Interviewer: The target is a bacterial DUF559 domain-containing protein: MGKHYLRDKRSPKPLNENVSRVMSSNKAKNTKPELTLRKALFANGIRGYRLNWKNAPGKPDIAFPGKKIAIFVNGCYWHRCPLCELPLPKTNVNFWKKKFENNIDRDKRKRRELCDIGWEVITIWECEIEDNAMNQIITIKKILNNE

The starting design is a 68-residue minibinder: MSERERLHARAVRFYEALLESDLSPRDFRRLLEEFREFVEEFEGGEGSMEELQETLRAMEDFLRELEQ

Predicted starting complex, target first:
């Protein structure tokens, strides 16, 4: 009998708690191109970076604050990679066009704000990581060493 | 059942369908991130009911398209 009144606590969980749990699951983590790049950085002895650096505009996915280098790892579909030129969804085209335009505008704002305060901004697309993660490491090393 | 309660139930069904989907890891992650934004607006009382319904419909339709 008492367990029935605890059913309010067993009501469907708030949607945001469910989403947060899935975002932290192995299924969601294994989909993240950022993780692939981070593993390559570590394997190649690159140190001194911060992750999701909140103290710089745009909260770069990877930051070298001492050298003012910001790295954004972008999903090709949602950020409209110029290399892939992926097609829009077939339905709800105006909704998705607006969503993708907002993402592009947000990316442009982040880059401008960082550049205005002296940061060098590197955008790395997931397709570039999937194609050759080592090429991205070589590029990062060149930038780190030229600063 | 109120419009809000119907939308909540529909959002839960979408969430369950997404978890069971055969999407690529990339598309799964991105659609889940889009759903997270929807949930924050919905549970925070932001946005009109019409906008929330349109957003959920767009996500439902896209999931169905990607599974084809």
């Amino acid at each position: 009998m008492g367990k029935h009144y605890l059913r309010d606590k067993r009501s469907p969980k708030p949607l945001n708690e469910n989403v947060s749990r899935v975002m932290s699951s192995n299924k969601a983590k294994n989909t993240k191109p950022e993780l692939t790049l981070r593993k390559a950085l570590f394997a190649n002895g690159i140190r001194g970076y911060r992750l999701n650096w909140k103290n710089a505009p745009g909260k770069p996915d990877i930051a070298f604050p001492g050298k003012k280098i910001a790295i954004f790892v972008n999903g090709c579909y949602w950020h409209r990679c110029p290399l892939c030129e992926l097609p829009l969804p077939k339905t709800n085209v105006n909704f998705w066009k607006k969503k993708f335009e907002n993402n592009i505008d947000r990316d442009k704002r982040k880059r401008r704000e960082l550049c205005d305060i002296g940061w060098e901004v590197i955008t790395i697309w997931e397709c570039e990581i999937e194609d050759n993660a080592m090429n991205q490491i070589i590029t990062i090393k060149k930038i780190l060493n030229n600063e | 059942m109120s419009e809000r309660e119907r939308l909540h139930a529909r959002a839960v069904r979408f969430y369950e369908a997404l978890l069971e989907s055969d999407l690529s890891p990339r598309d799964f992650r991105r659609l889940l991130e889009e759903f997270r934004e929807f949930v924050e607006e919905f549970e925070g009382g932001e946005g009109s009911m019409e906008e929330l319904q349109e957003t959920l419909r767009a996500m439902e339709d896209f999931l169905r398209e990607l599974e084809q």

Where do they meet?

Designer: The binder's first two helices lie against the target's L15, V19, V22 and M23. Helix 2 also reaches target W78, W96 and the charged K99, E126 and E130, while helix 3 covers target Y77, P89, N92, F95 and W96. Every structure and outcome here is computed rather than measured.

Interviewer: What is the verdict on the first trial, H8L/Y15Q/R30Y/F62W: tighter, looser or the same?

Designer: Predicted binding is about the same. Y30 keeps the arginine's contact with target W78 and adds Y77 and a hydrogen bond to E126, while W62 also reaches W78. Q15 loses target V19. The extra contacts bring no clear gain, so the starting design remains our baseline.

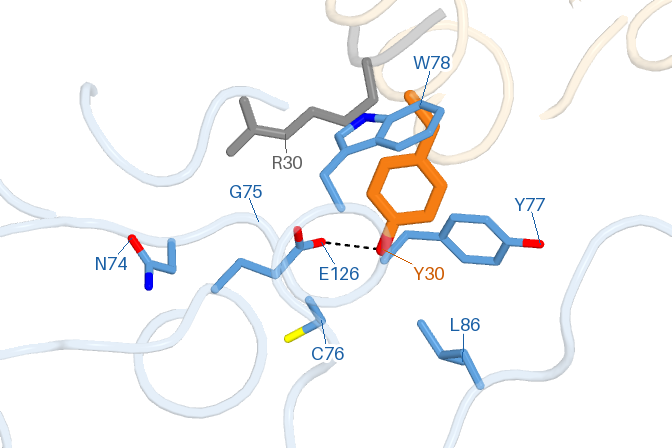
R30Y is shown with the old side chain gray, the new one orange and target residues, including Y77, W78 and E126, blue. Each close-up shows one of several predicted models, with close polar atoms joined by dashes; some don't hold up in repeat predictions, and the text doesn't count them.

Interviewer: How do you rate L32W/E43Y/T55I?

Designer: Very harmful, the prediction suggests. Originally L32 rests on target V22 and M23, E43 hydrogen-bonds to target L15's backbone, and T55 meets target F95. The variant cannot be placed reliably, so crowding by the larger side chains is only a guess.

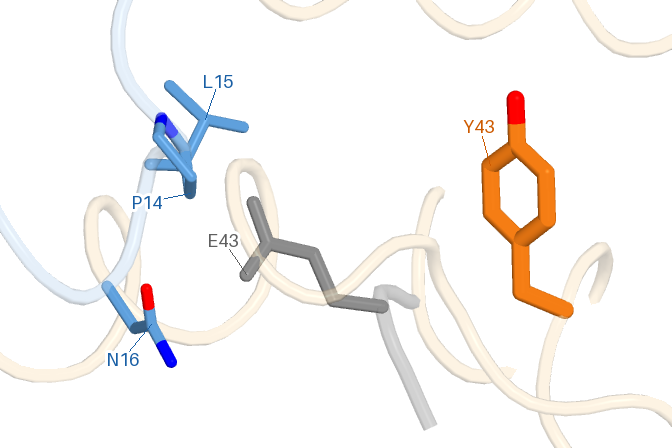
E43Y is laid onto the earlier pose beside target P14, L15 and N16.

Interviewer: Is F28E/R29E/E33M bad news for binding?

Designer: Neither good nor bad, as modelled. The binder shifts, position 28 gives up target V22 and K27, position 29 only grazes target T31, and position 33 leaves target M23. Those contacts seem dispensable here.

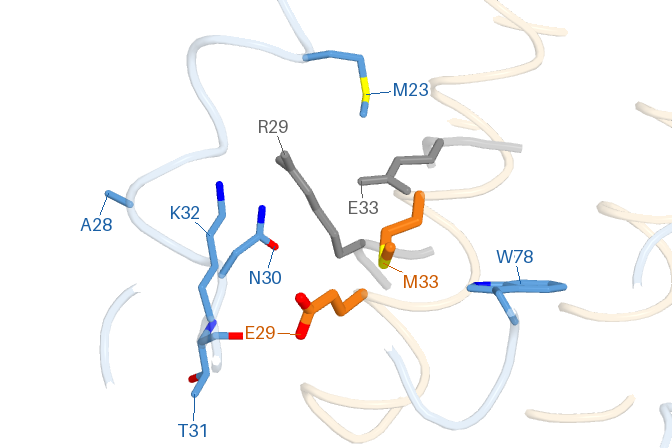
R29E/E33M appears with target M23, T31, K32 and W78.

Interviewer: Does Y15F/R30M/L32S/F62Q make the association less stable?

Designer: Yes, it is predicted to be less stable. F15 lacks the hydroxyl for the hydrogen bond to target N18's backbone, S32 loses target M23, and Q62 loses target Y77. Replacing two hydrophobic side chains with polar ones may be the cost, though neither is tested alone.

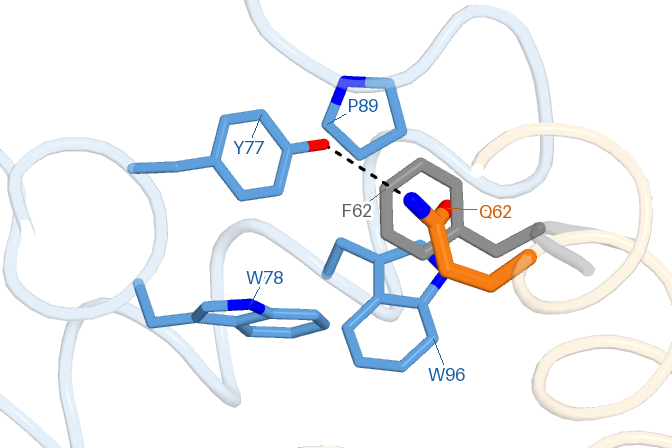
F62Q is shown among target Y77, W78, P89 and W96.

Interviewer: Tighter, looser or the same with P25D/R29S/E37S/E46P?

Designer: Much the same in the prediction. The serines give up contact with target T31 and a salt bridge to target K99, and the binder moves. Positions 25 and 46 have little or no contact to lose.

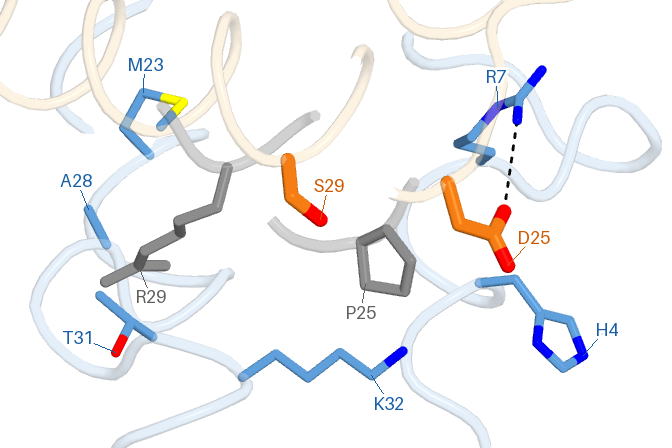
P25D/R29S appears with target A28, T31 and K32.

Interviewer: How does R36N/F42M rate?

Designer: Beneficial, by the prediction, and it becomes the baseline. Position 36 lets go of target V19, while position 42, which only brushed target L15, now sits against V19. A flexible, nonpolar methionine may suit that valine better than an arginine does, but the mutations share the credit.

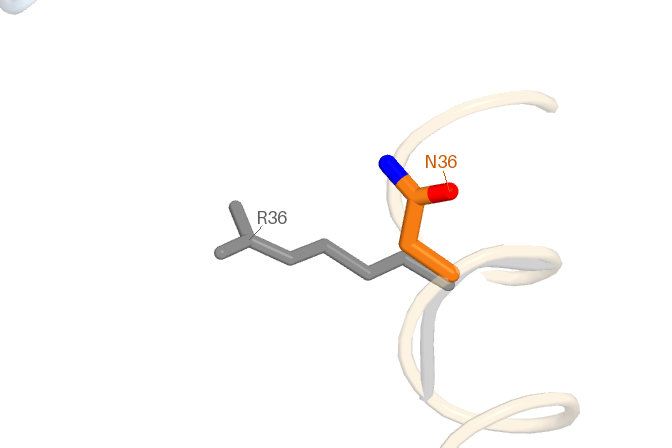
R36N is shown with the old binder laid onto the new pose and no target residue near enough to draw.

Interviewer: Is A58T/D61N bad news?

Designer: Yes, predicted binding is far worse, with no dependable placement. In the baseline, A58 nestles among target N92, F95 and W96, and D61 hydrogen-bonds to N92. A branched threonine may not fit where alanine's methyl does.

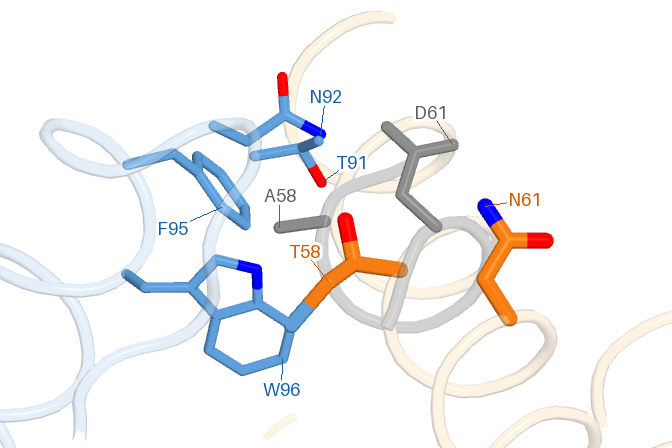
A58T/D61N is drawn with target T91, N92, F95 and W96.

Interviewer: Does R30I/E37D/E43D destabilize the association?

Designer: No, the computed association is more stable, and all three carry forward. Like the arginine, I30 lies against target Y77 and W78, with a backbone hydrogen bond to W78. The shorter aspartates lose a salt bridge to target K99 and the hydrogen bonds E43 now makes to target S20. Isoleucine may suit the aromatic surface, but the contacts don't explain the gain.

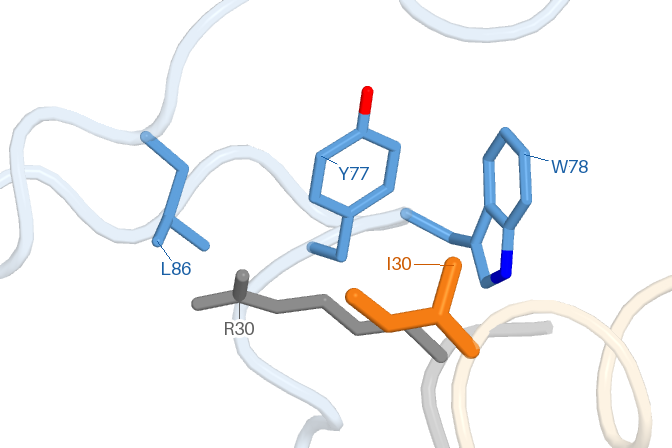
R30I is shown beside target Y77, W78 and L86.

Interviewer: Your verdict on V12K/E16K/A58E?

Designer: Far looser, as predicted, with no trustworthy pose. Baseline V12 touches target V19, A58 sits against target F95 and W96, and E16 has no stable partner. Putting charges at two largely nonpolar contacts is a plausible cause.

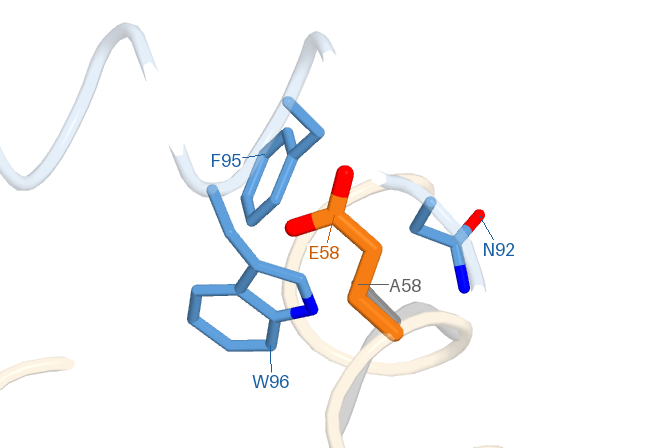
A58E is laid onto the earlier pose beside target N92, F95 and W96.

Interviewer: How would you rate H8N/F35W?

Designer: Most likely neutral for predicted binding. Position 8 stays at the fringe, and W35 adds target V19 to the phenylalanine's contact with M23. The larger ring seems to fit without helping, so the baseline stands.

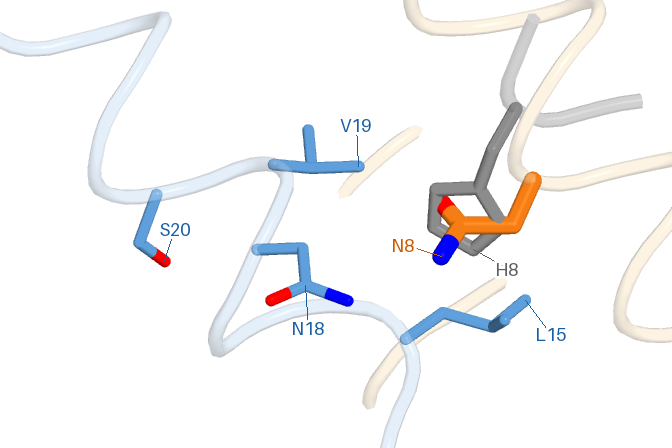
H8N appears with target L15, N18, V19 and S20.

Interviewer: Is E54K/M59V bad news for the binder?

Designer: Yes, binding is expected to weaken. Position 54 loses target F95, and the binder shifts, breaking R29's salt bridge to target E130. V59 still touches target W96, though its shorter, branched side chain may seat helix 3 differently.

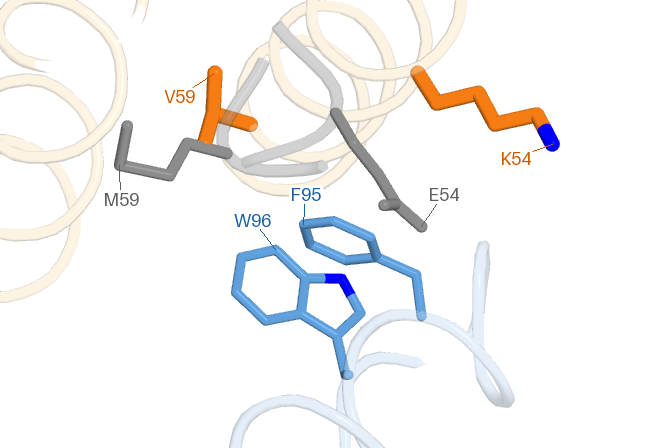
E54K/M59V is drawn beside target F95 and W96.

Interviewer: Does Y15R/E34L/F62Y make the complex less stable?

Designer: Yes, less stable in the model. R15 loses the hydrogen bond to target N26, and L34 the salt bridge to target K99. Y62 gains a hydrogen bond to target Y77 but leaves W78 and W96 as the binder moves. That may be a poor exchange for packing against two tryptophans.

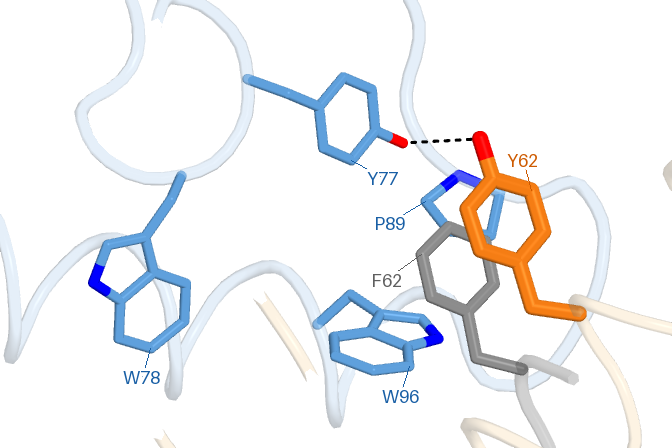
F62Y is shown among target Y77, W78, P89 and W96.

Interviewer: Tighter, looser or unchanged with V12K/L19M/V39I/A58E?

Designer: Much looser, by the prediction. In a shifted pose, M19 gains target K27, I39 settles on target M23, and E58 hydrogen-bonds to target N92, while K12 loses target V19. Both trials containing V12K/A58E fare badly, which implicates that pair without separating its members. A hydrogen bond need not repay the cost of taking a charge out of water.

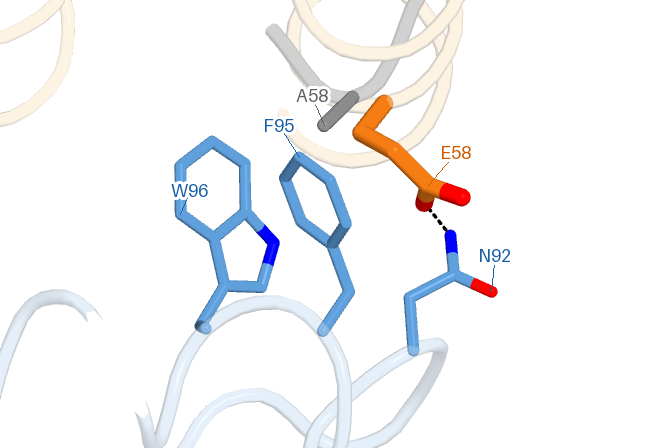
A58E appears with target N92, F95 and W96.

Interviewer: What rating does R26L/R29Y/E34Y get?

Designer: Very harmful to predicted binding, leaving the pose uncertain. R26 only skims target L86, but baseline R29 forms salt bridges with target E126 and E130, and E34 pairs with target K99 beside W78 and W96. Lost charge pairs, added bulk or both could be responsible.

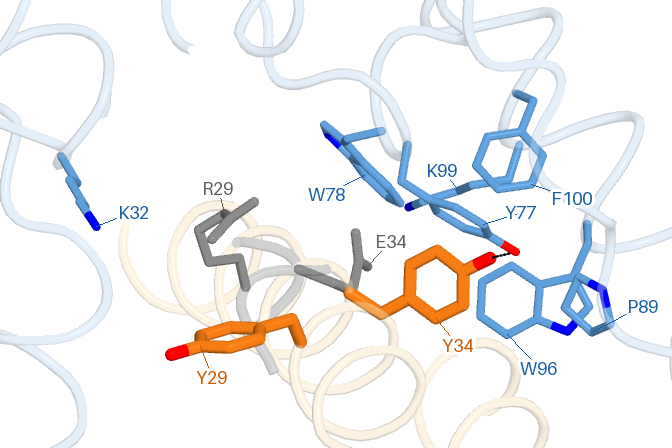
R29Y/E34Y is shown with target K32, W78, W96 and K99.

Interviewer: Is H8I/E65K bad news?

Designer: Yes, very bad in the prediction, and no convincing pose emerges. Baseline E65 rests on target P89 and K90 and hydrogen-bonds to the backbone of K90 and T91. Lysine cannot accept such bonds and brings positive charge near target K90. Since position 8 tolerates other changes, I suspect E65K.

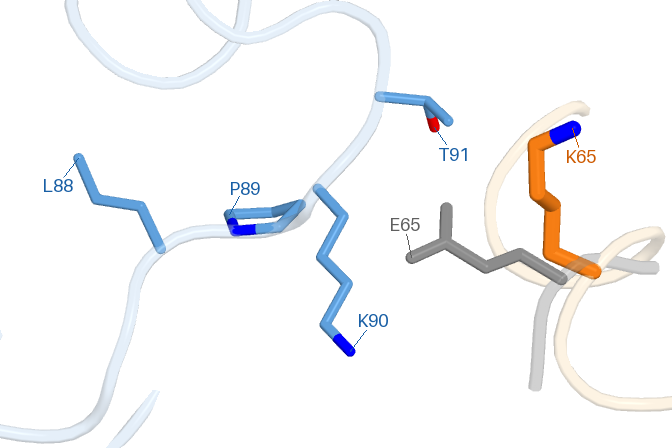
E65K is drawn beside target L88, P89, K90 and T91.

Interviewer: Does I30Y/D43E make the association less stable?

Designer: Yes, far less stable as computed. Y30 still meets target Y77 and W78 but loses the backbone hydrogen bond, and E43 reaches target V19. The binder shifts, taking Y15 and F35 off target M23. Tyrosine at 30 is tolerated in the first trial, so any penalty for its bulk seems to depend on context.

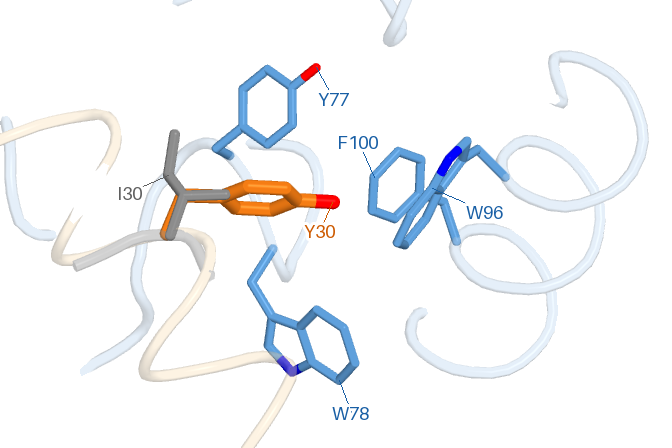
I30Y appears among target Y77, W78, W96 and F100.

Interviewer: What is the verdict on H8A/E34I/E40D/D61R?

Designer: Tighter, as predicted, and this becomes the baseline. A8 meets target N16, and I34 keeps target W78 and W96 while giving up K99. R61 loses the hydrogen bond to target N92, and position 40 still has no lasting contact. Elsewhere, binder E33 gains a hydrogen bond to target H79, though I30 and F62 leave target W78. Isoleucine may suit the tryptophans, but leucine makes the same contacts in a losing trial, so hydrophobicity alone is no sure explanation.

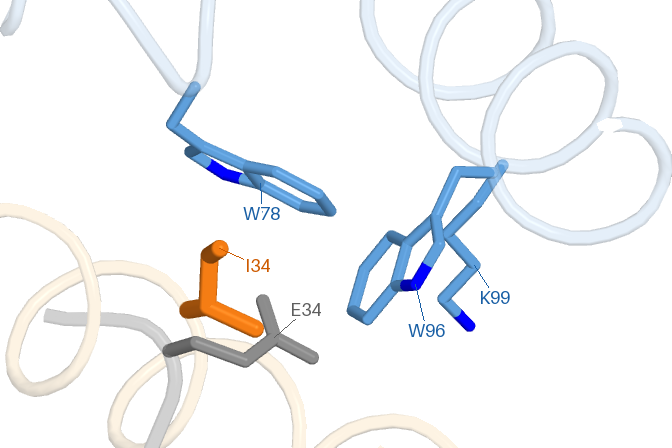
E34I is shown beside target W78, W96 and K99.

Interviewer: How do you rate Y15F/N36R/D40E/D43E?

Designer: Most likely neutral, going by the prediction, so the baseline stays. In a shifted pose, F15 trades target M23 and the hydrogen bond to N26 for N18 and V19. R36 settles on target M23, E43 hydrogen-bonds to target N16 instead of S20, and E40 stays clear. These exchanges appear to balance.

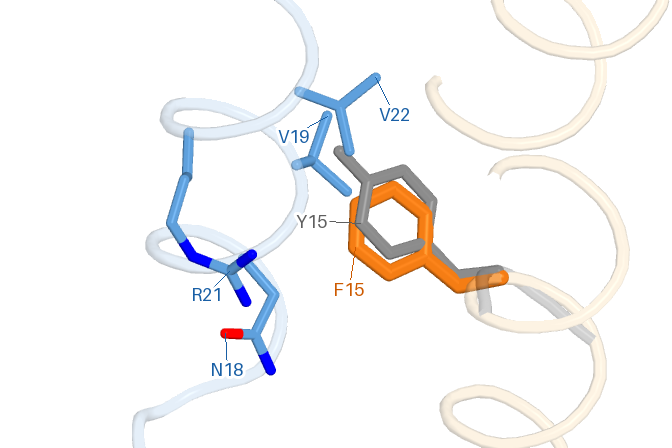
Y15F appears with target N18, V19, R21 and V22, with the old binder laid onto the new pose.

Interviewer: Which design is best overall?

Designer: The one carrying H8A/R30I/E34I/R36N/E37D/E40D/F42M/E43D/D61R. It is predicted to bind far better than the start, with a confidently modelled interface. Its sequence is: MSERERLAARAVRFYEALLESDLSPRDFRILLEIFNDFVDEMDGGEGSMEELQETLRAMERFLRELEQ

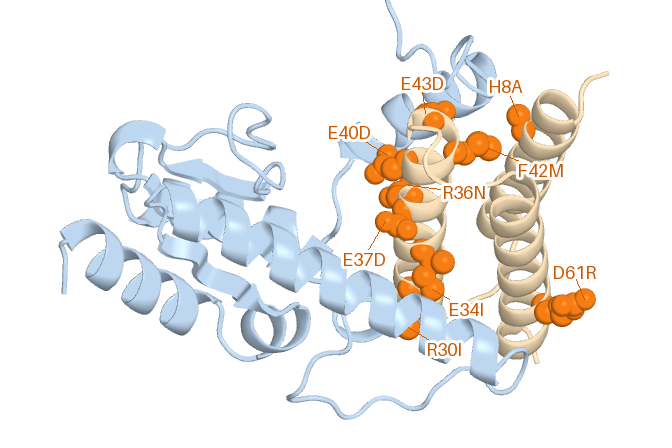
The whole final complex shows the target in pale blue and the binder in pale orange, with side chains that differ from the start as orange spheres.

Interviewer: What does this target want from a binder?

Designer: The predictions favor nonpolar cover for the target's aromatic Y77, W78, F95 and W96: isoleucines at binder positions 30 and 34, a small alanine at 58, methionine at 59 and phenylalanine at 62. Binder V12, Y15, F35, V39 and M42 cover a second hydrophobic patch, formed by target V19, V22 and M23.

Around these patches, they favor matched polar partners. Binder E65 holds the target backbone at K90 and T91, R29 pairs with target E126 and E130, and E33, D37 and E41 meet target H79, R106 and K99, respectively. Binder position 8 accepts several side chains.

Because the mutations come in groups, advice on single positions is inference. Still, the predictions argue against charging 12 and 58 together, enlarging 58, reversing the charge at 65, or putting glutamine or tyrosine at 62. They also caution against adding aromatic bulk just to gain contacts, since some improved designs here give contacts up and some variants that add them gain nothing.